Mutating an antibody Fv against a Rhizophagus SAM domain-containing protein

The target is a SAM domain-containing protein from Rhizophagus, possibly a single domain of it: MSSQASSPASPASPASITEEISTRTMSDVVKDFNTEELIEYLGRKDLKLDENDIKILRKEKISGLAFLKLTKENFRSFGLTLGPATVLAEFIEGLSQKL

The starting Fv, numbered sequentially along its heavy (H:) and light (L:) chains, is: VH: EVQLQESGPSLVKPSQTLSLTCSVTGDDRKEFELSWIRKFPGNKLEYMGYIFVDDETYYHPSLKSRISITRDTSKNQYYLQLNSVTTEDTATYYCARKHHKYWGQGTSVTVSS VL: DIVLTQSPATLSVTPGDSVSLSCRASQSVNLLVHWYQQKSHESPRLLIKYTRESISGIPSRFSGSGSGTDFTLSINSVETEDFGMYFCQQRTDDSPTFGGGTKLEIK

Here is the predicted structure of the unmutated complex.
């Protein structure tokens, strides 16, 4: 007898999962992104980020959790110009909206 | 463990609308995207589109005029509609979460008179 | 659409060989490439995400590399369960697309 498997955990009930989803904000979703997931997500949001902006986010290893705490001044200090820095800061403020 | 199951008709006539459901069970609170993908005869995959948890959708340009992806969060179900189907839409249809290790098992759909 | 060209179309190998599967994009897709395996009568299985990120439960003999337009899936010491189809997928802000696949088969 060569192996044992543990039972998987029981899934949460459908009602519990549904209610949690309906009360979440986008920041709750974004906070779990790694750097590449964040970059892909931001690319889908038509924020006009260019290739250099993306390189800076990757170089600084910005994860979703860190991203949510960044200010326009932080983005400027990383080397983003005023346009992208402003857009990202405003985008972050909008993520608190309830899903 | 998240599980996905496609359901819907296995046979659809040309010019009709194909409607499929993806039922999601298990704890998927960390998942933020549901995609529809199809595999044609001959093992070619086409990414049809997705819906994100904020209801933003993206569709393959060749399908944009006739595809709709929607969801019902109370049922944790996701829906694909493909209008005006032809025999070229014959395929196995999968739903998948972004980066989900395994997709749904797939549902075979034939478009034939 | 961004076209992904996978080569070779078929790769015949003996278990124990190490192999590399190529995926080339018609334009830069940065690091937004994922690799899937699909065996006969099974659903696709994610092997590697974002060019090189490992997936829990996938054997360490699978690895990915590349950037921009050229990407590689490497299998170090192929095992008999590895035979099947392999697909790359890109997910830029253009519509996601799949490559045409590489069939890995026993020699």
């Amino acid at each position: 007898m060569s192996s044992q498997a543990s039972s998987p955990a029981s899934p949460a009930s459908p009602a519990s999962i549904t209610e949690e989803i309906s009360t979440r904000t986008m920041s709750d979703v974004v906070k779990d992104f790694n750097t590449e997931e964040l970059i892909e997500y931001l690319g889908r949001k038509d924020l006009k980020l260019d290739e250099n902006d993306i390189k800076i986010l990757r170089k600084e290893k910005i994860s979703g959790l860190a991203f949510l705490k960044l200010t326009k001044e932080n983005f400027r200090s990383f080397g983003l110009t005023l346009g992208p820095a402003t857009v990202l800061a405003e985008f972050i403020e909008g993520l608190s909206q309830k899903l | 463990e998240v599980q996905l199951q496609e359901s819907g008709p296995s046979l659809v006539k040309p010019s009709q609308t194909l409607s499929l459901t993806c039922s999601v069970t298990g704890d998927d609170r960390k998942e933020f995207e549901l995609s529809w993908i199809r595999k044609f005869p001959g093992n070619k995959l086409e990414y049809m589109g997705y819906i994100f948890v904020d209801d933003e959708t993206y569709y393959h340009p060749s399908l944009k005029s006739r595809i709709s992806i929607t969801r019902d969060t109370s049922k944790n179900q996701y829906y694909l509609q493909l209008n005006s189907v032809t025999t070229e839409d014959t395929a196995t249809y999968y739903c998948a979460r972004k980066h989900h290790k395994y997709w749904g098992q797939g549902t075979s759909v034939t478009v034939s008179s | 659409d961004i076209v992904l060209t996978q080569s070779p179309a078929t790769l015949s190998v003996t278990p124990g060989d190490s192999v590399s599967l190529s995926c080339r994009a018609s334009q830069s897709v940065n690091l937004l490439v994922h690799w899937y395996q699909q065996k006969s009568h099974e659903s696709p299985r994610l092997l590697i995400k974002y060019t090189r990120e490992s997936i829990s439960g996938i054997p360490s003999r699978f690895s990915g590399s590349g950037s921009g337009t050229d990407f590689t899936l490497s299998i170090n010491s192929v095992e008999t369960e590895d035979f099947g189809m392999y697909f790359c997928q890109q997910r830029t802000d253009d519509s996601p697309t799949f490559g045409g696949g590489t069939k890995l088969e026993i020699k």

All structures and outcomes here come from computation, not from an assay.

The H:V53P variant is predicted to bind the target more avidly than the starting Fv. In CDR-H2, valine lies against target M26, V29 and L99, and proline keeps only the latter two. The contacts therefore do not explain the gain, although proline may steady the loop while still offering a nonpolar surface. This variant becomes the parent sequence, the best design so far, on which further mutations are made.

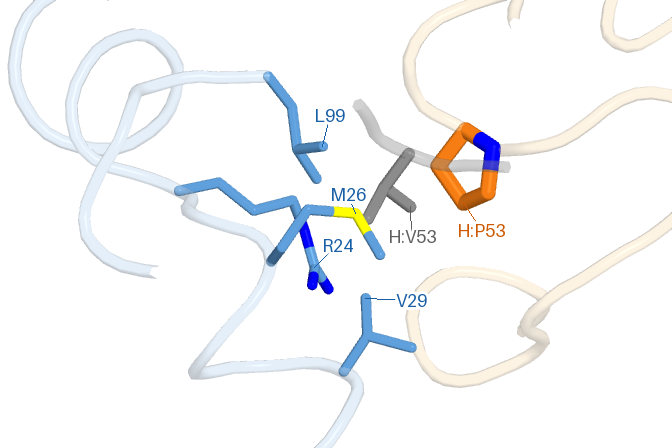
H:V53P is shown near target R24, M26, V29 and L99, with the old side chain gray, the new one orange and the target residues blue. Here and below, any dashes link polar atoms that lie close in one sampled model; a bond that most other predictions lack is treated as absent in the text.

Against the target, the form with H:D28S, H:R29V and L:D93N is predicted to perform far worse than the parent sequence, and it cannot be placed reliably. In the parent, H:R29 of CDR-H1 makes a backbone hydrogen bond with target R24, H:D28 has no lasting contact, and L:D93 of CDR-L3 grazes target G43 and R44. A branched valine might distort CDR-H1, but no single mutation can be blamed. All three are discarded.

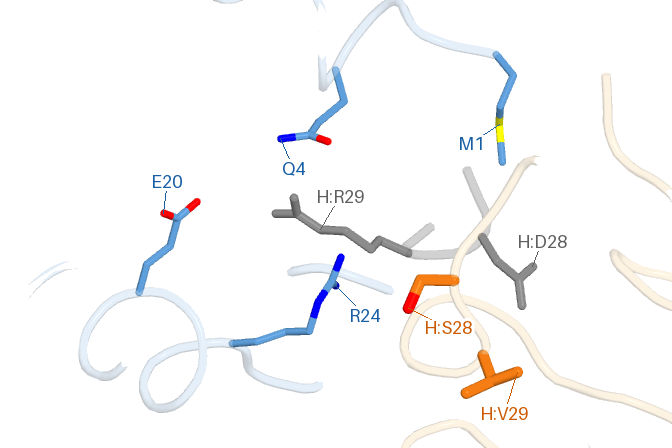
H:R29V and H:D28S are laid onto the parent's pose near target E20 and R24.

Scoring L:L31R predicts much poorer binding. This CDR-L1 leucine rests against target E36 and R58, whereas the arginine variant has no dependable binding mode. Arginine could pair with E36, but it also brings positive charge toward R58, and in this parent the repulsion may dominate. The parent keeps its leucine.

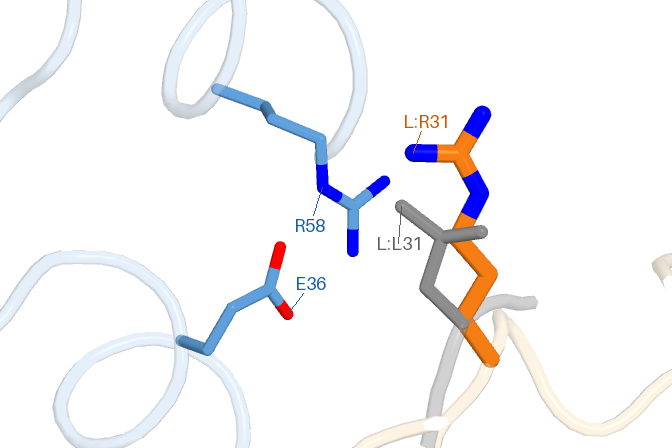
L:L31R is shown with target E36 and R58.

The variant with H:R29L, H:F32I and L:Y50P is expected to bind far less avidly than the parent sequence, and its position on the target is uncertain. Besides altering H:R29, it removes two aromatic rings. H:F32 of CDR-H1 lies against target F33 and Y41, while L:Y50 of CDR-L2 covers target E36, E37 and E40 and hydrogen bonds to E40. Isoleucine and proline offer less surface, and proline cannot donate that bond, so either loss could matter. The set is dropped.

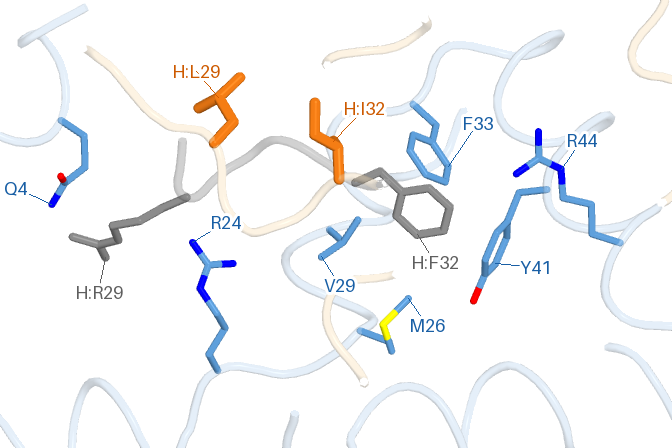
H:F32I and H:R29L are overlaid on the parent's pose beside target R24, V29, F33 and Y41.

The L:N30D form performs far worse than the parent sequence in the prediction. The CDR-L1 asparagine hydrogen bonds to target R58, and aspartate could in principle turn that into a salt bridge. Yet no trustworthy complex emerges, and the contacts leave the loss unexplained. The parent is unchanged.

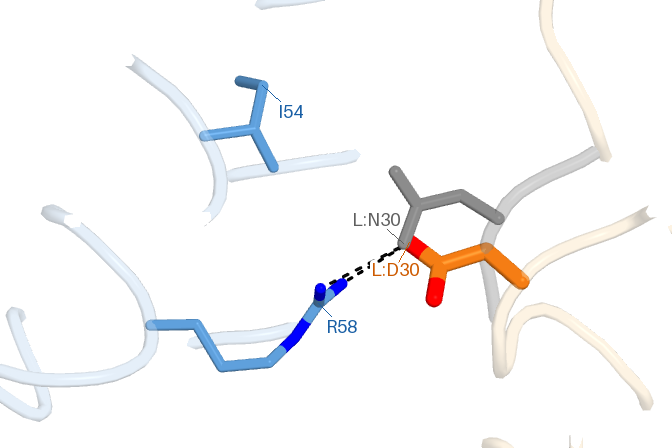
L:N30D is shown with target I54 and R58.

Modelling L:Y50R suggests much weaker binding, with no clear placement of the Fv. A positive charge looks suited to target E36, E37 and E40, but it replaces the ring that lies across them and the hydroxyl that bonds to E40. Since this mutation is made alone, it suggests that the fit of tyrosine against this helix matters more than opposite charge. Tyrosine stays.

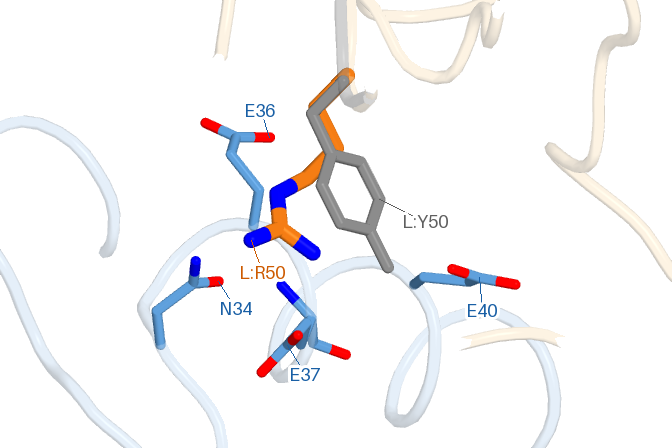
L:Y50R is laid onto the parent's pose beside target N34, E36, E37 and E40.

The variant carrying H:G26Y, H:D28E and H:E33L is predicted to bind far less avidly than the parent sequence, and its contacts cannot be assigned. Of these CDR-H1 positions, only H:E33 steadily touches the target in the parent, through a salt bridge to R44. Leucine cannot make that bridge, a plausible cost, though replacing a flexible glycine could also strain the loop. None is kept.

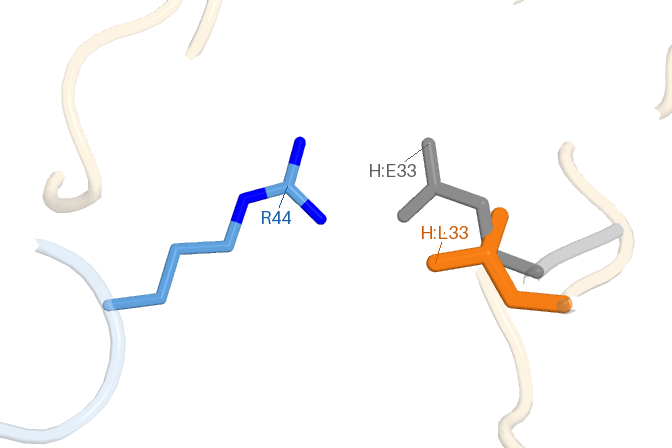
H:E33L is overlaid on the parent's pose next to target R44.

Against the target, the form with H:G26A, H:D28E and L:L32F is expected to do far worse than the parent sequence, and it yields no reliable complex. L:L32 of CDR-L1 sits against target E40, where phenylalanine may be too bulky. However, this variant and the previous one both replace H:G26 and carry H:D28E, so the trouble could equally lie in CDR-H1. The parent stands.

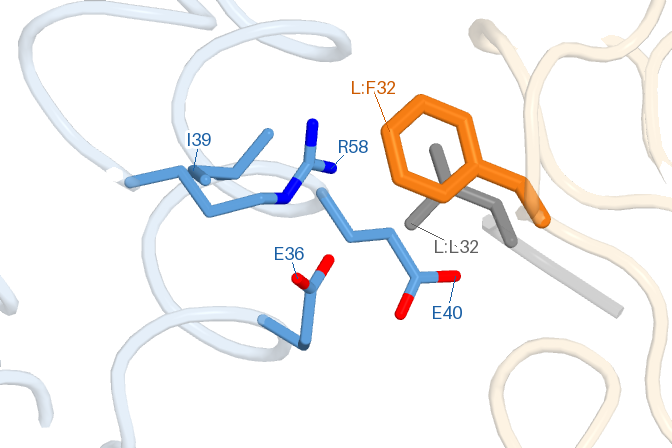
L:L32F is shown among target E36, I39, E40 and R58.

Scoring H:F52W, L:Y50H and L:R91E together predicts much poorer binding and leaves the binding mode unresolved. In the parent, H:F52 of CDR-H2 only brushes target R44 and K45, while L:R91 of CDR-L3 forms a salt bridge with target E40, close to the like charge of R44. Glutamate there might repel E40, and histidine might fall short of the hydrogen bond that L:Y50 makes to the same residue. These effects cannot be separated, and the variant is set aside.

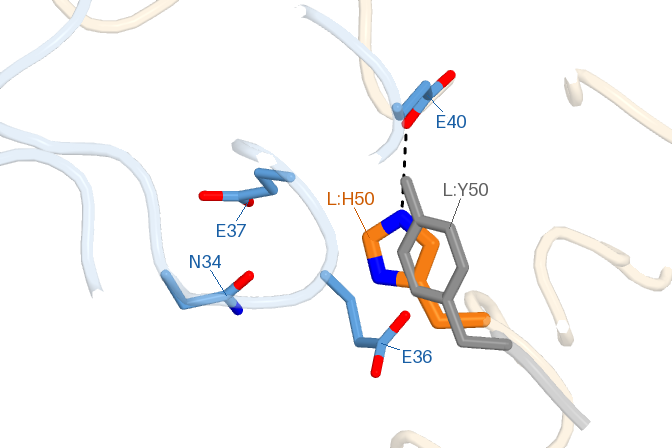
L:Y50H is shown with target N34, E36, E37 and E40.

The variant with H:K30N, H:E56P and L:R91K is computed to bind far less avidly than the parent sequence, with no convincing placement. H:K30 of CDR-H1 makes only glancing contact with target R24 and D32, but H:E56 of CDR-H2 has a salt bridge to target K45 that proline cannot supply. Lysine at L:91 preserves the charge while changing its reach toward E40. The lost bridge is one possible cause, and nothing is carried forward.

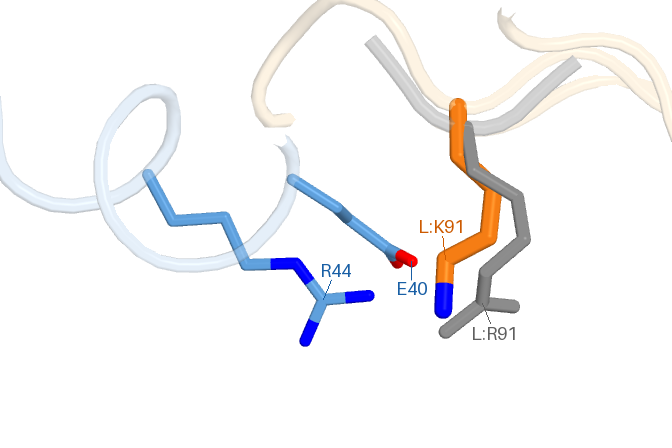
L:R91K is laid onto the parent's pose near target E40 and R44.

The form combining L:T51A, L:D93N and L:D94T is predicted to perform better than the parent sequence. L:51 in CDR-L2 has no stable contact before or after, and L:93 still just grazes target G43 and R44. The clearest local change is at L:94 in CDR-L3, where aspartate makes no lasting contact but threonine settles against target R44 and D46. Removing negative charge may let this loop approach D46, although no mutation is tested alone.

Elsewhere, H:Y47 gains a hydrogen bond to target R44, H:Y50 gains one to its backbone, and H:E31 forms a salt bridge with target R24. Meanwhile, the hydrogen bond from H:H99 and the salt bridge from L:K49 to target E37 disappear, as does the bond from L:N30 to R58. All three mutations enter the parent sequence.

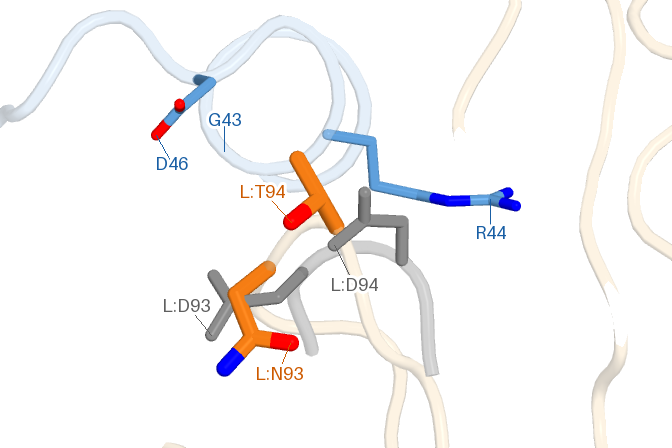
L:D94T and L:D93N are shown with target G43, R44 and D46.

Modelling H:E33D, H:Y50W and L:Y50R suggests much poorer binding, and the resulting complex is too uncertain to read. Both heavy chain positions engage target R44 in the parent, H:E33 by a salt bridge and H:Y50 of CDR-H2 by packing and a hydrogen bond to its backbone. A shorter acid and a larger ring could upset that arrangement, but L:Y50R, already damaging alone in an earlier parent, may suffice. The parent is retained.

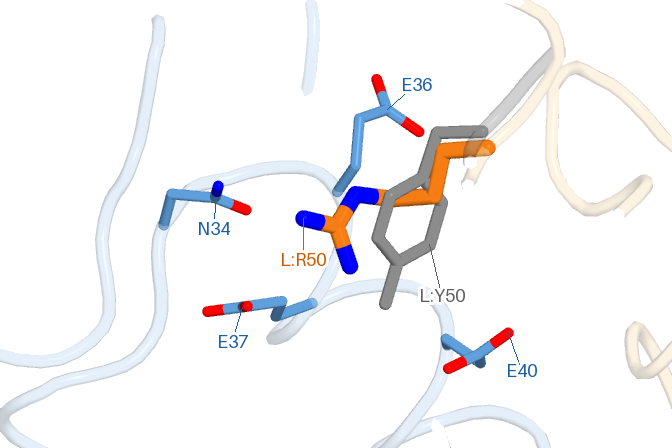
L:Y50R is overlaid on the parent's pose by target N34, E36, E37 and E40.

The variant with L:N30D, L:L31R and L:R91V is expected to bind more avidly than the parent sequence. Where L:N30 only skims target E51, I54 and R58, L:D30 forms a salt bridge with R58. L:R31 keeps leucine's packing against target E36, adds a salt bridge to it, and lies alongside R58 despite their like charges. L:V91 still touches target E40, giving up the salt bridge there but removing a positive charge from beside R44. Elsewhere, H:H99 gains a hydrogen bond to target E40, L:L32 reaches I39, and L:K49 regains E37. The contacts of H:E31 with target R24, H:D54 with M26 and L:S28 with E51 are lost.

Both CDR-L1 mutations fare very badly alone, so context matters. Perhaps L:D30 offsets the repulsion between L:R31 and target R58, but L:R91V or the light chain mutations adopted in between could also be responsible. This variant becomes the parent sequence.

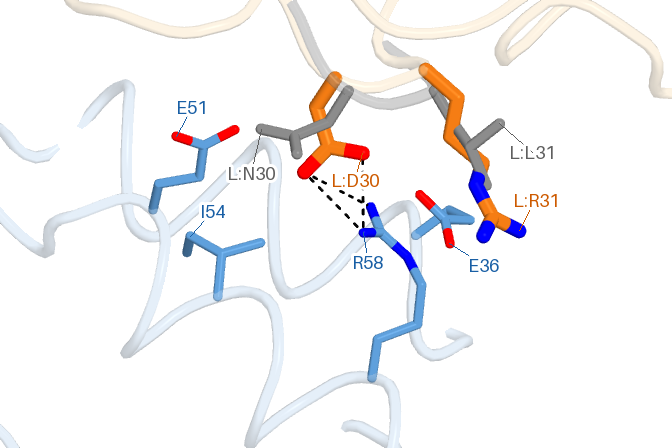
L:L31R and L:N30D are shown with target E36, E51, I54 and R58.

Against the target, the form with H:E33D, H:Y58R and L:Y50F is predicted to perform far worse than the parent sequence. H:D33 preserves the salt bridge to target R44. In CDR-H2, H:Y58 rests on target K45, whereas arginine only brushes R44, K45 and D46, perhaps deterred by the positive charges. L:F50 retains tyrosine's packing but loses the hydrogen bond to target E40. New contacts from H:F32 to R44 and L:H34 to E40 evidently do not compensate. The missing hydroxyl and the lost K45 packing are both suspects, and the variant is rejected.

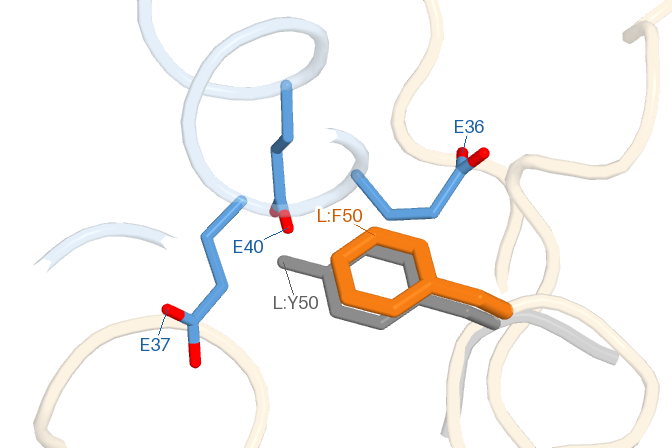
L:Y50F is shown against target E36, E37 and E40.

Scoring H:R29T, L:R31F and L:Y50K predicts much weaker binding, without a credible placement. Threonine cannot keep the salt bridge that H:R29 now makes with target E20, nor phenylalanine the one from L:R31 to E36. Lysine, like arginine before it, lacks the ring that L:Y50 lays on the acidic helix. Any of these could contribute, and the parent stays.

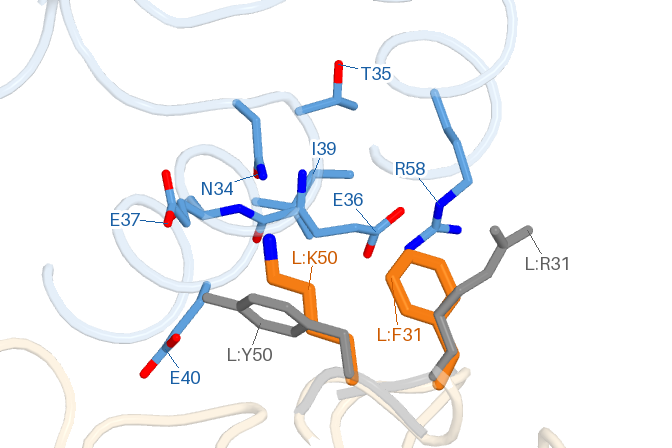
L:Y50K and L:R31F are laid onto the parent's pose near target E36, E37, E40 and R58.

The best design carries H:V53P, L:N30D, L:L31R, L:T51A, L:R91V, L:D93N and L:D94T. Its interface is modelled with confidence, and it is predicted to bind far better than the starting Fv: VH: EVQLQESGPSLVKPSQTLSLTCSVTGDDRKEFELSWIRKFPGNKLEYMGYIFPDDETYYHPSLKSRISITRDTSKNQYYLQLNSVTTEDTATYYCARKHHKYWGQGTSVTVSS VL: DIVLTQSPATLSVTPGDSVSLSCRASQSVDRLVHWYQQKSHESPRLLIKYARESISGIPSRFSGSGSGTDFTLSINSVETEDFGMYFCQQVTNTSPTFGGGTKLEIK

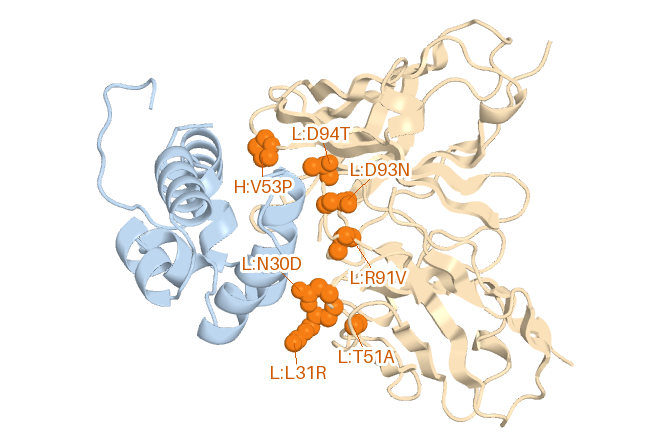
The final complex shows the target in pale blue and the binder in pale orange, with side chains that differ from the start as orange spheres.

The predictions favor a binder that meets the target's acidic E36, E37 and E40 with tyrosine at L:50, supported by positive L:R31 and L:K49, the hydrogen-bonding H:H99 of CDR-H3, and aliphatic L:L32 and L:V91. Every variant replacing L:Y50 does far worse, though only arginine is tested alone. For the basic target residues R44 and K45, they favor acids at H:33, H:54 and H:56 and aromatic side chains at H:47, H:50, H:52 and H:58, with neutral L:T94 beside target D46. Nonpolar H:F32 and H:P53 cover the target's M26, V29, F33, Y41 and L99, while H:R29 and L:D30 pair with target E20 and R58 respectively.

The predictions argue against trading an aromatic contact for charge alone, and against combinations that strip away the acids facing R44 and K45. They also disfavor L:N30D or L:L31R singly, supporting them only together, alongside the other light chain mutations.